# Antibody substitutions against a RES domain-containing protein

The target is a RES domain-containing protein, or possibly one domain of it, from a Gemmatimonadota bacterium. Its binding site is an arginine-rich surface of loops, helices and a few strand residues.

Target sequence: MVSTPDQVLELWRVFPWDESAKTGARFSPSHIPPPTGRGRFDLPREISHVLYLAESPEHAVAEMIQPWRGRGLSAAHLRRATHPLALVRVTADISGTSVADLCDPEVLVNTGVAPDRSASRHRDVTQPLARRVWDRGFAGLRWWSSFWGDWHTCTLFTSRAAAGMSFGEPERLAITHAAVTGAAEWLGIELL

Starting antibody Fv: VH: EVQLVQSGAEVKKPGESLKISCKGSGYRFIGSDIGWVRQMPGKGLEWMGIIDPRVSIARYSPSFQGQVTISADKSITTAYLQWSSLKASDTAMYYCARQFGNNGLWLMDLWGQGTLVTVSS VL: DIVMTQTPLSSPVTLGQPASISCRSSQSFDPESEHDKLSWLQQRPGQPPRLLIYEVDILDSGVPDRFSGSGAGTDFTLKISRVEAEDVGVYYCMQAEKEPDTFGGGTKVEIK

Modelled complex:
Amino acid sequence: MVSTPDQVLELWRVFPWDESAKTGARFSPSHIPPPTGRGRFDLPREISHVLYLAESPEHAVAEMIQPWRGRGLSAAHLRRATHPLALVRVTADISGTSVADLCDPEVLVNTGVAPDRSASRHRDVTQPLARRVWDRGFAGLRWWSSFWGDWHTCTLFTSRAAAGMSFGEPERLAITHAAVTGAAEWLGIELL
Amino acid sequence: EVQLVQSGAEVKKPGESLKISCKGSGYRFIGSDIGWVRQMPGKGLEWMGIIDPRVSIARYSPSFQGQVTISADKSITTAYLQWSSLKASDTAMYYCARQFGNNGLWLMDLWGQGTLVTVSS
Amino acid sequence: DIVMTQTPLSSPVTLGQPASISCRSSQSFDPESEHDKLSWLQQRPGQPPRLLIYEVDILDSGVPDRFSGSGAGTDFTLKISRVEAEDVGVYYCMQAEKEPDTFGGGTKVEIK
Repeated sequence: MVSTPDQVLELWRVFPWDESAKTGARFSPSHIPPPTGRGRFDLPREISHVLYLAESPEHAVAEMIQPWRGRGLSAAHLRRATHPLALVRVTADISGTSVADLCDPEVLVNTGVAPDRSASRHRDVTQPLARRVWDRGFAGLRWWSSFWGDWHTCTLFTSRAAAGMSFGEPERLAITHAAVTGAAEWLGIELL
Repeated sequence: EVQLVQSGAEVKKPGESLKISCKGSGYRFIGSDIGWVRQMPGKGLEWMGIIDPRVSIARYSPSFQGQVTISADKSITTAYLQWSSLKASDTAMYYCARQFGNNGLWLMDLWGQGTLVTVSS
Repeated sequence: DIVMTQTPLSSPVTLGQPASISCRSSQSFDPESEHDKLSWLQQRPGQPPRLLIYEVDILDSGVPDRFSGSGAGTDFTLKISRVEAEDVGVYYCMQAEKEPDTFGGGTKVEIK
């Protein structure tokens, strides 16, 4: 059993944006944050950094704003580290490797991973899983979102995937941005 | 109203068991985690652990591992903290708080009113 | 575990004057991170803690703008530009960079 990867993936991230940041620098669209050890699929830094990506603009925004469920979200909340949040498309050409789709039962059997979607939010389960996927030669993995079953996180191991990635033109997020209004509708968040 | 409401104060003797509760309302309970925080009399705050109520998986601070049990029942939007055998040193105020431990924001934004537990002979 | 050390332990302040509270981390927050998981909480007498600031410098909803946060690496600061009577209480920093989450020892702000 094998995963069914596309040769070129179209993915999205939300990030704090400095329009003057140099390519690859903190606050640029191409910045690869180091693993903290608290990320769902973090690997040891000496093995690879990881980039957490969404399959749609709405999902990328939802990952950032979901803590405001049951609370109102205002423009002031669309910021991190004193910078406005922006949305960017990430195109990943993974020709010559693959992403393990852990939502596919055949892939789970082939990788020796026992399916337990209920544990998909817990790093005591998900980090060893990410390491197993890495050890089998994959450039990344795809699994259920930590908070919503209809969405999927695509996580790329950047030491294997970075050469094939390109980043589109960022869009600054505002309360009126379609991805923000779409994510808020999905999550039941009031926009203020 | 978005709130966490905790069970009332308890007076217990050493060796007794206890289970205190934290009921969430006004928000999607399984969309976040519940953390537990101890405050001993006249002291600061100590993080005890966290539970994901969607799957009832808890993680504990090393100082509290094996000392308490954190659980949840999502069907009634309630988290629990329990002791099998209380000690006098468990006398403290216990808070639950909504916590976002597995997502991009790592904060405790909604707090229960606290449950005072007094353990004395 | 990351140890968070707060100073001062007590900060008596004249009404209308500024207060400044320091929080030092035993481990540096990563300068390449896009998120610094440092929060400030206020605990008024007899009340549960209340979130004031998250991500170092972002005010929670409903928190007056006389509160501000700053810092990086190992050193973080909470400032109150003009202390009001309602600001009396104990202030805690909290880190969530590395589990277990830990709090500073607290700083008592009081009116002298």

H: and L: mark the binder's heavy and light chains, and unprefixed residues belong to the target. Numbering is sequential along each chain. Each variant is built on, and compared with, the incumbent, the best design so far. Nothing here is measured; all structures and outcomes are predicted.

## L:p.Ser33Glu and L:p.Glu97Gln

True or false: this variant and the incumbent bind about equally?

Prediction: False; the variant binds far worse. In CDR-L1, L:Glu33 keeps serine's backbone hydrogen bond to Arg26 and adds packing against Thr36, while L:97 in CDR-L3 stays peripheral. Neighbouring L:Glu32 loses a hydrogen bond to His31, hinting at a disturbed loop, but neither substitution can be blamed alone.

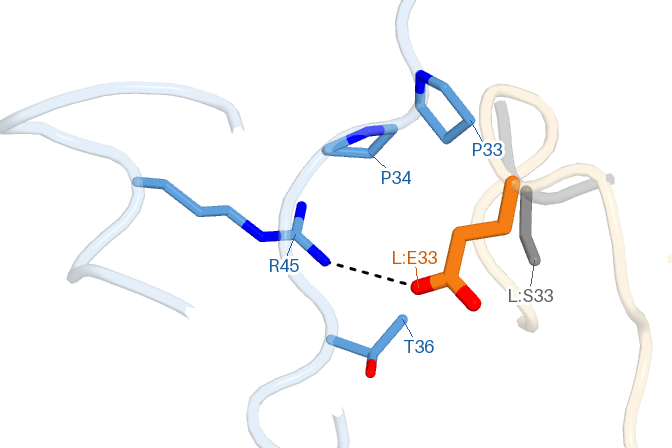
L:p.Ser33Glu, with the old side chain gray, the new one orange, and target residues including Pro34, Thr36 and Arg45 blue. In every panel, a dashed line is a polar contact in that particular model; the text goes by what most predictions agree on, which may be fewer bonds.

## H:p.Gly31Asn

The budget covers only variants that improve binding. Does H:p.Gly31Asn qualify?

Prediction: It does not; binding is about flat. This CDR-H1 glycine only grazes Gln66 and Arg69. Asparagine also brushes Arg121 and Phe147, but makes no firm contact.

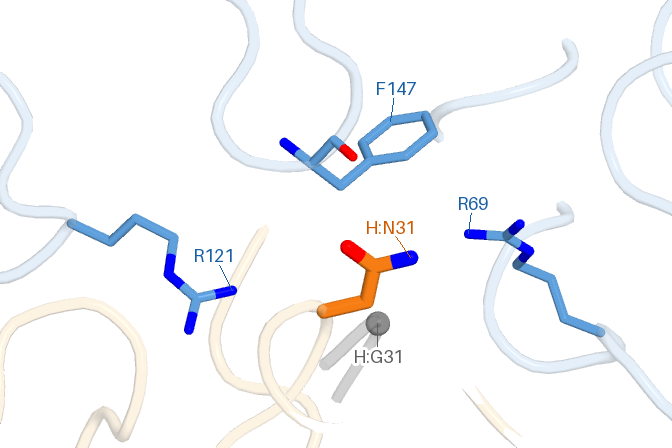
H:p.Gly31Asn beside Arg69, Arg121 and Phe147.

## H:p.Trp106Asp and L:p.Asp30Gln

Should you worry that this pair might wreck binding?

Prediction: Yes, binding worsens sharply. In CDR-H3, H:106 trades tryptophan's packing against Arg38 for a salt bridge to it. In CDR-L1, neutral L:Gln30 gives up aspartate's salt bridge with Arg45. The new charge pair apparently cannot offset the combined losses.

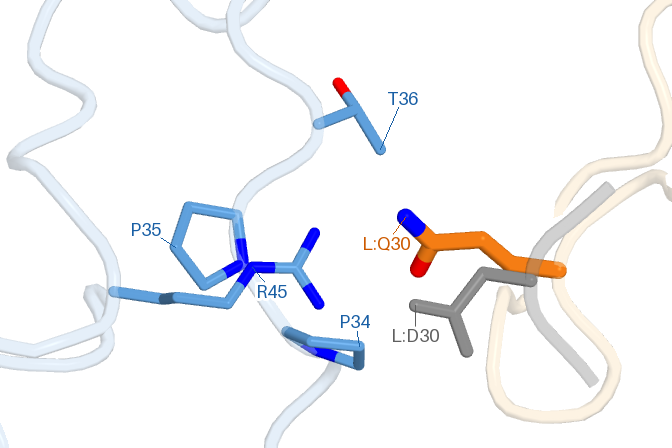
L:p.Asp30Gln near Pro34, Thr36 and Arg45.

## L:p.Glu34Lys and L:p.Ile58Phe

Does this variant retain less affinity than the incumbent?

Prediction: Yes, far less. In the incumbent, L:Glu34 of CDR-L1 pairs with Arg13 and hydrogen-bonds to His31, while L:Ile58 of CDR-L2 rests against Arg79. Lysine could repel Arg13, but the variant cannot be placed reliably on the target, so its contacts are unknown.

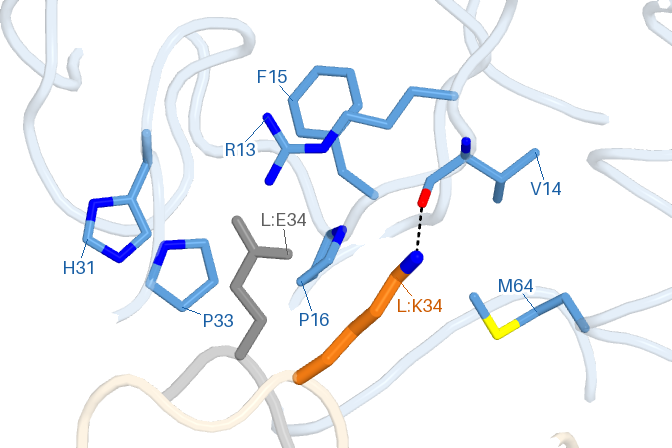
L:p.Glu34Lys with Arg13, Pro16, His31 and Pro33.

## H:p.Asn103Asp

If the binder carried H:p.Asn103Asp, would binding get stronger?

Prediction: No, it stays about the same. This CDR-H3 residue hydrogen-bonds to Ser146 either way. Aspartate gives up packing against Gln66 and sits near the similarly charged Glu63, at no evident net cost.

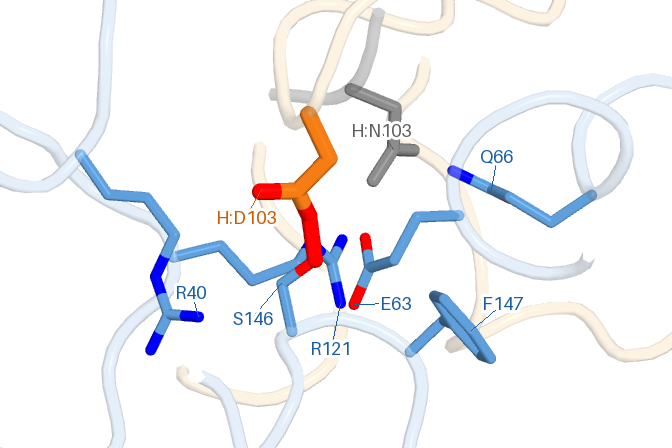
H:p.Asn103Asp near Glu63, Gln66 and Ser146.

## H:p.Gly104Phe

True or false: the H:p.Gly104Phe variant and the incumbent bind about equally?

Prediction: False; the variant binds better. Glycine at this CDR-H3 position makes no lasting contact, whereas phenylalanine lies against Tyr52, Glu63 and Met64. Nearby, H:Asn103 reaches Tyr52 and H:Leu107 reaches Pro67. Burying this patch probably outweighs the packing lost elsewhere. The variant becomes the incumbent.

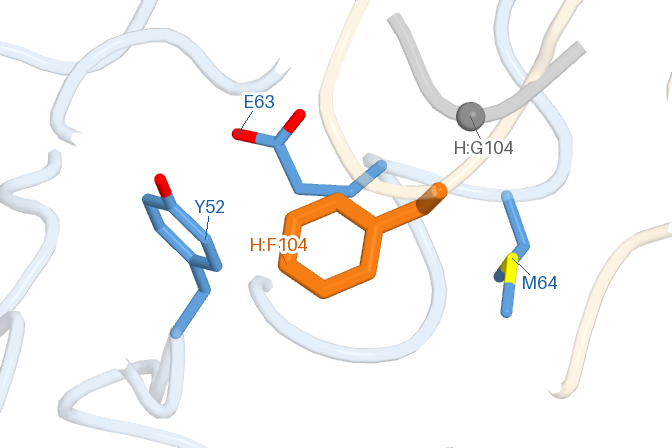
H:p.Gly104Phe beside Tyr52, Glu63 and Met64.

## H:p.Arg28Asn and H:p.Gly31Phe

If only improvements are worth paying for, does this pair qualify?

Prediction: No; binding is roughly level. Within CDR-H1, H:Arg28 contacts Arg69, Phe147 and Trp148, while its replacement only skims Arg69. H:Phe31 picks up those same partners, which glycine does not reach, so gain and loss may cancel.

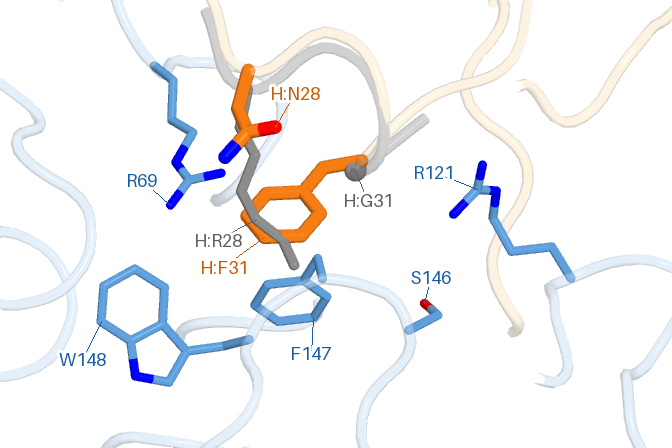
H:p.Arg28Asn and H:p.Gly31Phe near Arg69, Phe147 and Trp148.

## H:p.Asn103Asp beside H:Phe104

Is there reason to fear that H:p.Asn103Asp damages binding in this new setting?

Prediction: No, it seems to leave binding alone. H:Asn103 now touches Tyr52 and hydrogen-bonds to the Arg40 backbone. Aspartate keeps only the packing, suggesting that the bond is dispensable.

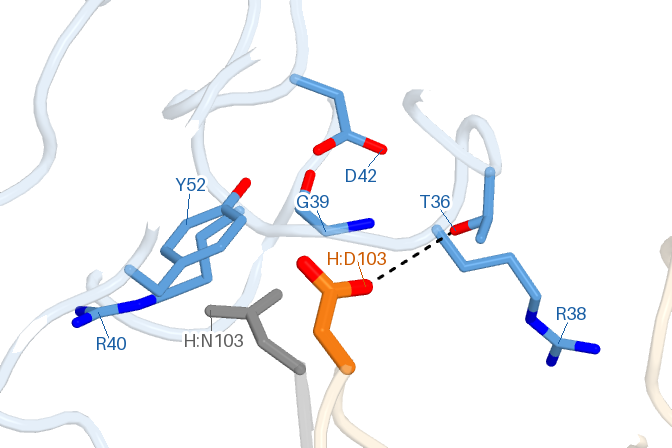
H:p.Asn103Asp near Arg38, Arg40 and Tyr52.

## H:p.Arg59His

Does the H:p.Arg59His variant hold less affinity than the incumbent?

Prediction: No, it holds about the same. In CDR-H2, histidine preserves packing against His122, removes a positive charge near Arg123 and adds a hydrogen bond to Asp124. These favorable-looking contacts do not explain the lack of gain.

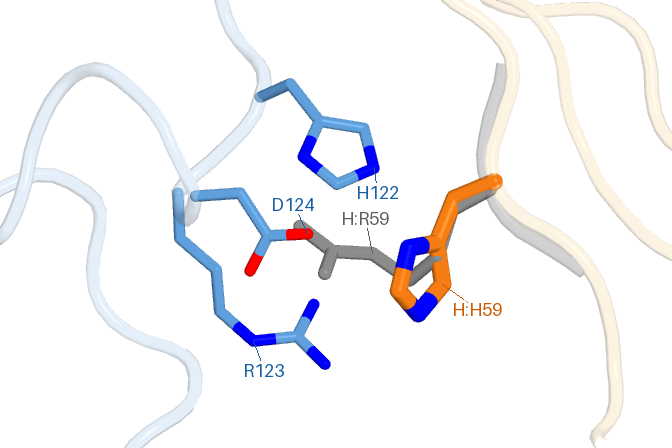
H:p.Arg59His beside His122, Arg123 and Asp124.

## L:p.Glu34Met and L:p.Glu99Ala

Would these substitutions together strengthen binding?

Prediction: No, it weakens greatly. L:Met34 still touches Pro16 and His31 but lacks glutamate's salt bridge to Arg13 and hydrogen bond to His31. In CDR-L3, L:Ala99 forfeits salt bridges to Arg38 and Arg123. Removing acids from this basic surface is the likely cause, though their separate shares are unknown.

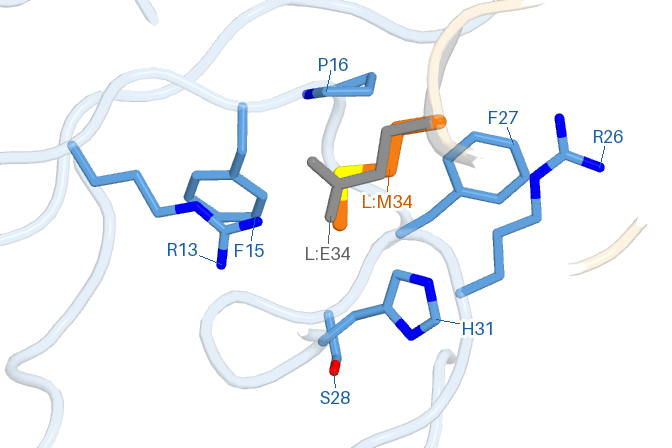
L:p.Glu34Met near Arg13, Pro16 and His31.

## H:p.Asn102Ser and H:p.Phe104Lys

True or false: this CDR-H3 variant binds about as well as the incumbent?

Prediction: True. H:Ser102 loses asparagine's hydrogen bonds to Glu63. H:Lys104 keeps contact with Tyr52 and Met64 and hydrogen-bonds to the Tyr52 backbone, so its long side chain may stand in for the ring. The incumbent stays.

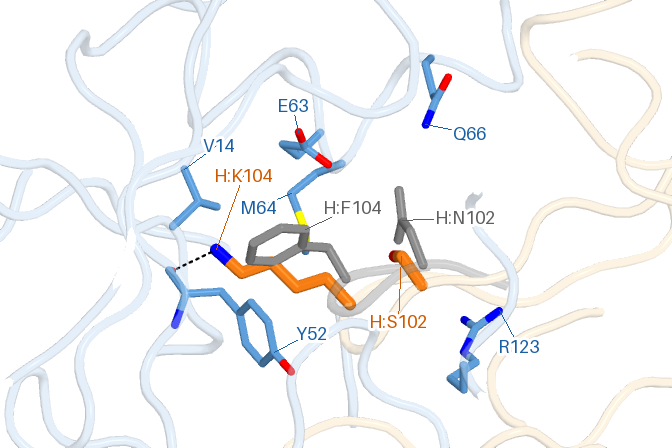
H:p.Asn102Ser and H:p.Phe104Lys near Tyr52, Glu63 and Met64.

## H:p.Val55Asp and L:p.Asp60Tyr

Does this pair earn a place in a budget reserved for better binders?

Prediction: It does; binding goes up. In CDR-H2, H:Asp55 turns valine's packing against Ser120 into a hydrogen bond. In CDR-L2, L:Tyr60 replaces aspartate's salt bridge to Arg71 with packing and a hydrogen bond, a plausible fit for arginine's flat, polar tip. H:Asp109 also loses its bridge to Arg71. Either substitution could drive the gain, and both carry forward.

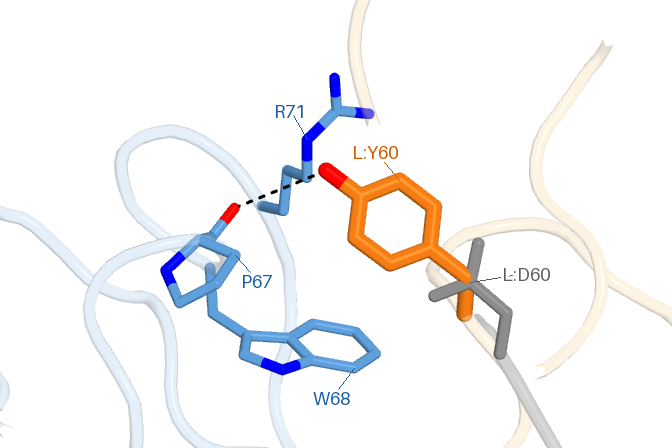
L:p.Asp60Tyr beside Pro67, Trp68 and Arg71.

## H:p.Arg59Leu and H:p.Leu105Met

Should you be concerned that this pair harms binding?

Prediction: No, it should enhance it. H:Leu59 stays against His122 without arginine's charge near Arg38 and Arg123. In CDR-H3, H:Met105 keeps leucine's contact with Pro67 and extends to Met64. Since histidine at H:59 brings no gain, charge relief alone may not suffice, and packing may contribute. Both substitutions enter the incumbent, although L:Glu99 loses its salt bridge to Arg38.

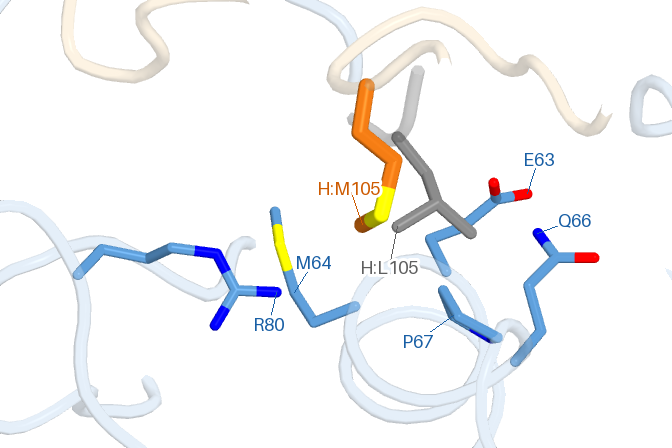
H:p.Leu105Met near Met64, Pro67 and Arg80.

## H:p.Arg28Tyr and L:p.Tyr54Ser

Is this variant left with less affinity than the incumbent?

Prediction: Yes, it retains less. H:Arg28 now only brushes Trp148, and tyrosine there gains contact with Arg69. However, framework residue L:Tyr54 both touches and hydrogen-bonds to Trp68, while the shorter serine does neither. That loss, with reduced CDR-H3 contact, may explain the decline. Neither substitution is kept.

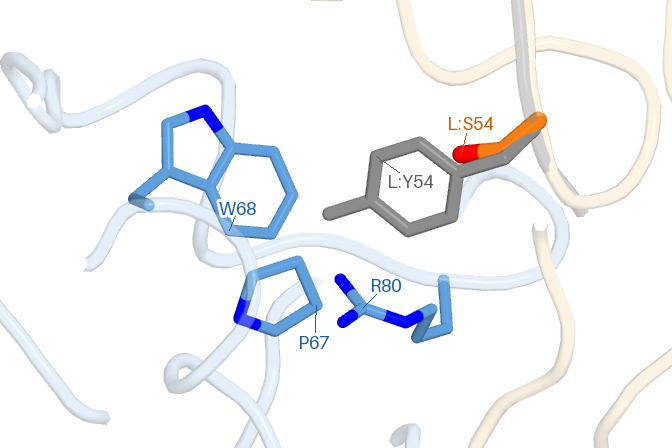
L:p.Tyr54Ser near Pro67, Trp68 and Arg80.

## The resulting design

The best design carries H:p.Val55Asp, H:p.Arg59Leu, H:p.Gly104Phe, H:p.Leu105Met and L:p.Asp60Tyr. It is predicted to bind far better than the starting antibody, through a confidently modelled interface.

Final sequence: VH: EVQLVQSGAEVKKPGESLKISCKGSGYRFIGSDIGWVRQMPGKGLEWMGIIDPRDSIALYSPSFQGQVTISADKSITTAYLQWSSLKASDTAMYYCARQFGNNFMWLMDLWGQGTLVTVSS VL: DIVMTQTPLSSPVTLGQPASISCRSSQSFDPESEHDKLSWLQQRPGQPPRLLIYEVDILYSGVPDRFSGSGAGTDFTLKISRVEAEDVGVYYCMQAEKEPDTFGGGTKVEIK

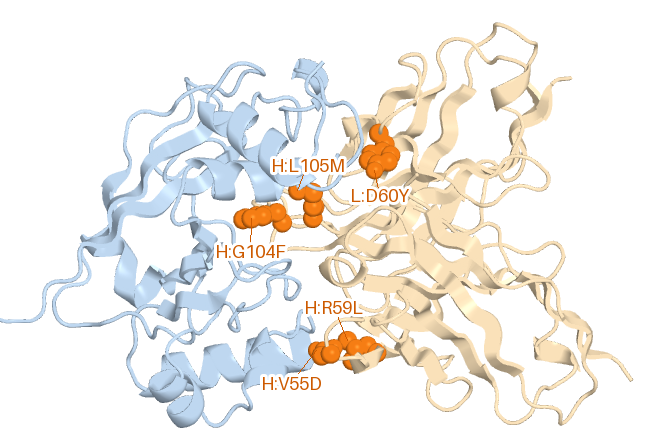
The whole complex, with the target pale blue, the binder pale orange and the substituted side chains as orange spheres.

## What this target wants from a binder

The predictions favor a CDR-H3 that covers Tyr52, Met64 and Pro67 with substantial side chains. Phenylalanine at H:104 is the only individually isolated gain, though lysine is tolerated alongside H:Ser102. Methionine at H:105 is favored together with leucine at H:59, and tyrosine at L:60 together with a hydrogen-bonding aspartate at H:55.

They also favor keeping acids opposite particular arginines: L:Glu34 at Arg13 and L:Asp30 at Arg45. H:Asp33 and H:Asp52 at Arg121, and L:Asp101 at Arg38, form further modelled bridges but are untested. Aromatic contacts appear worth preserving too, notably H:Trp106 against Arg38 and L:Tyr54 against Trp68.

The substitutions tried at H:31 and H:103 offer little. Within the limits of paired changes, the predictions argue against stripping CDR-L1 of its acids, shrinking those aromatic residues, or assuming that any new acid suits an arginine-rich site.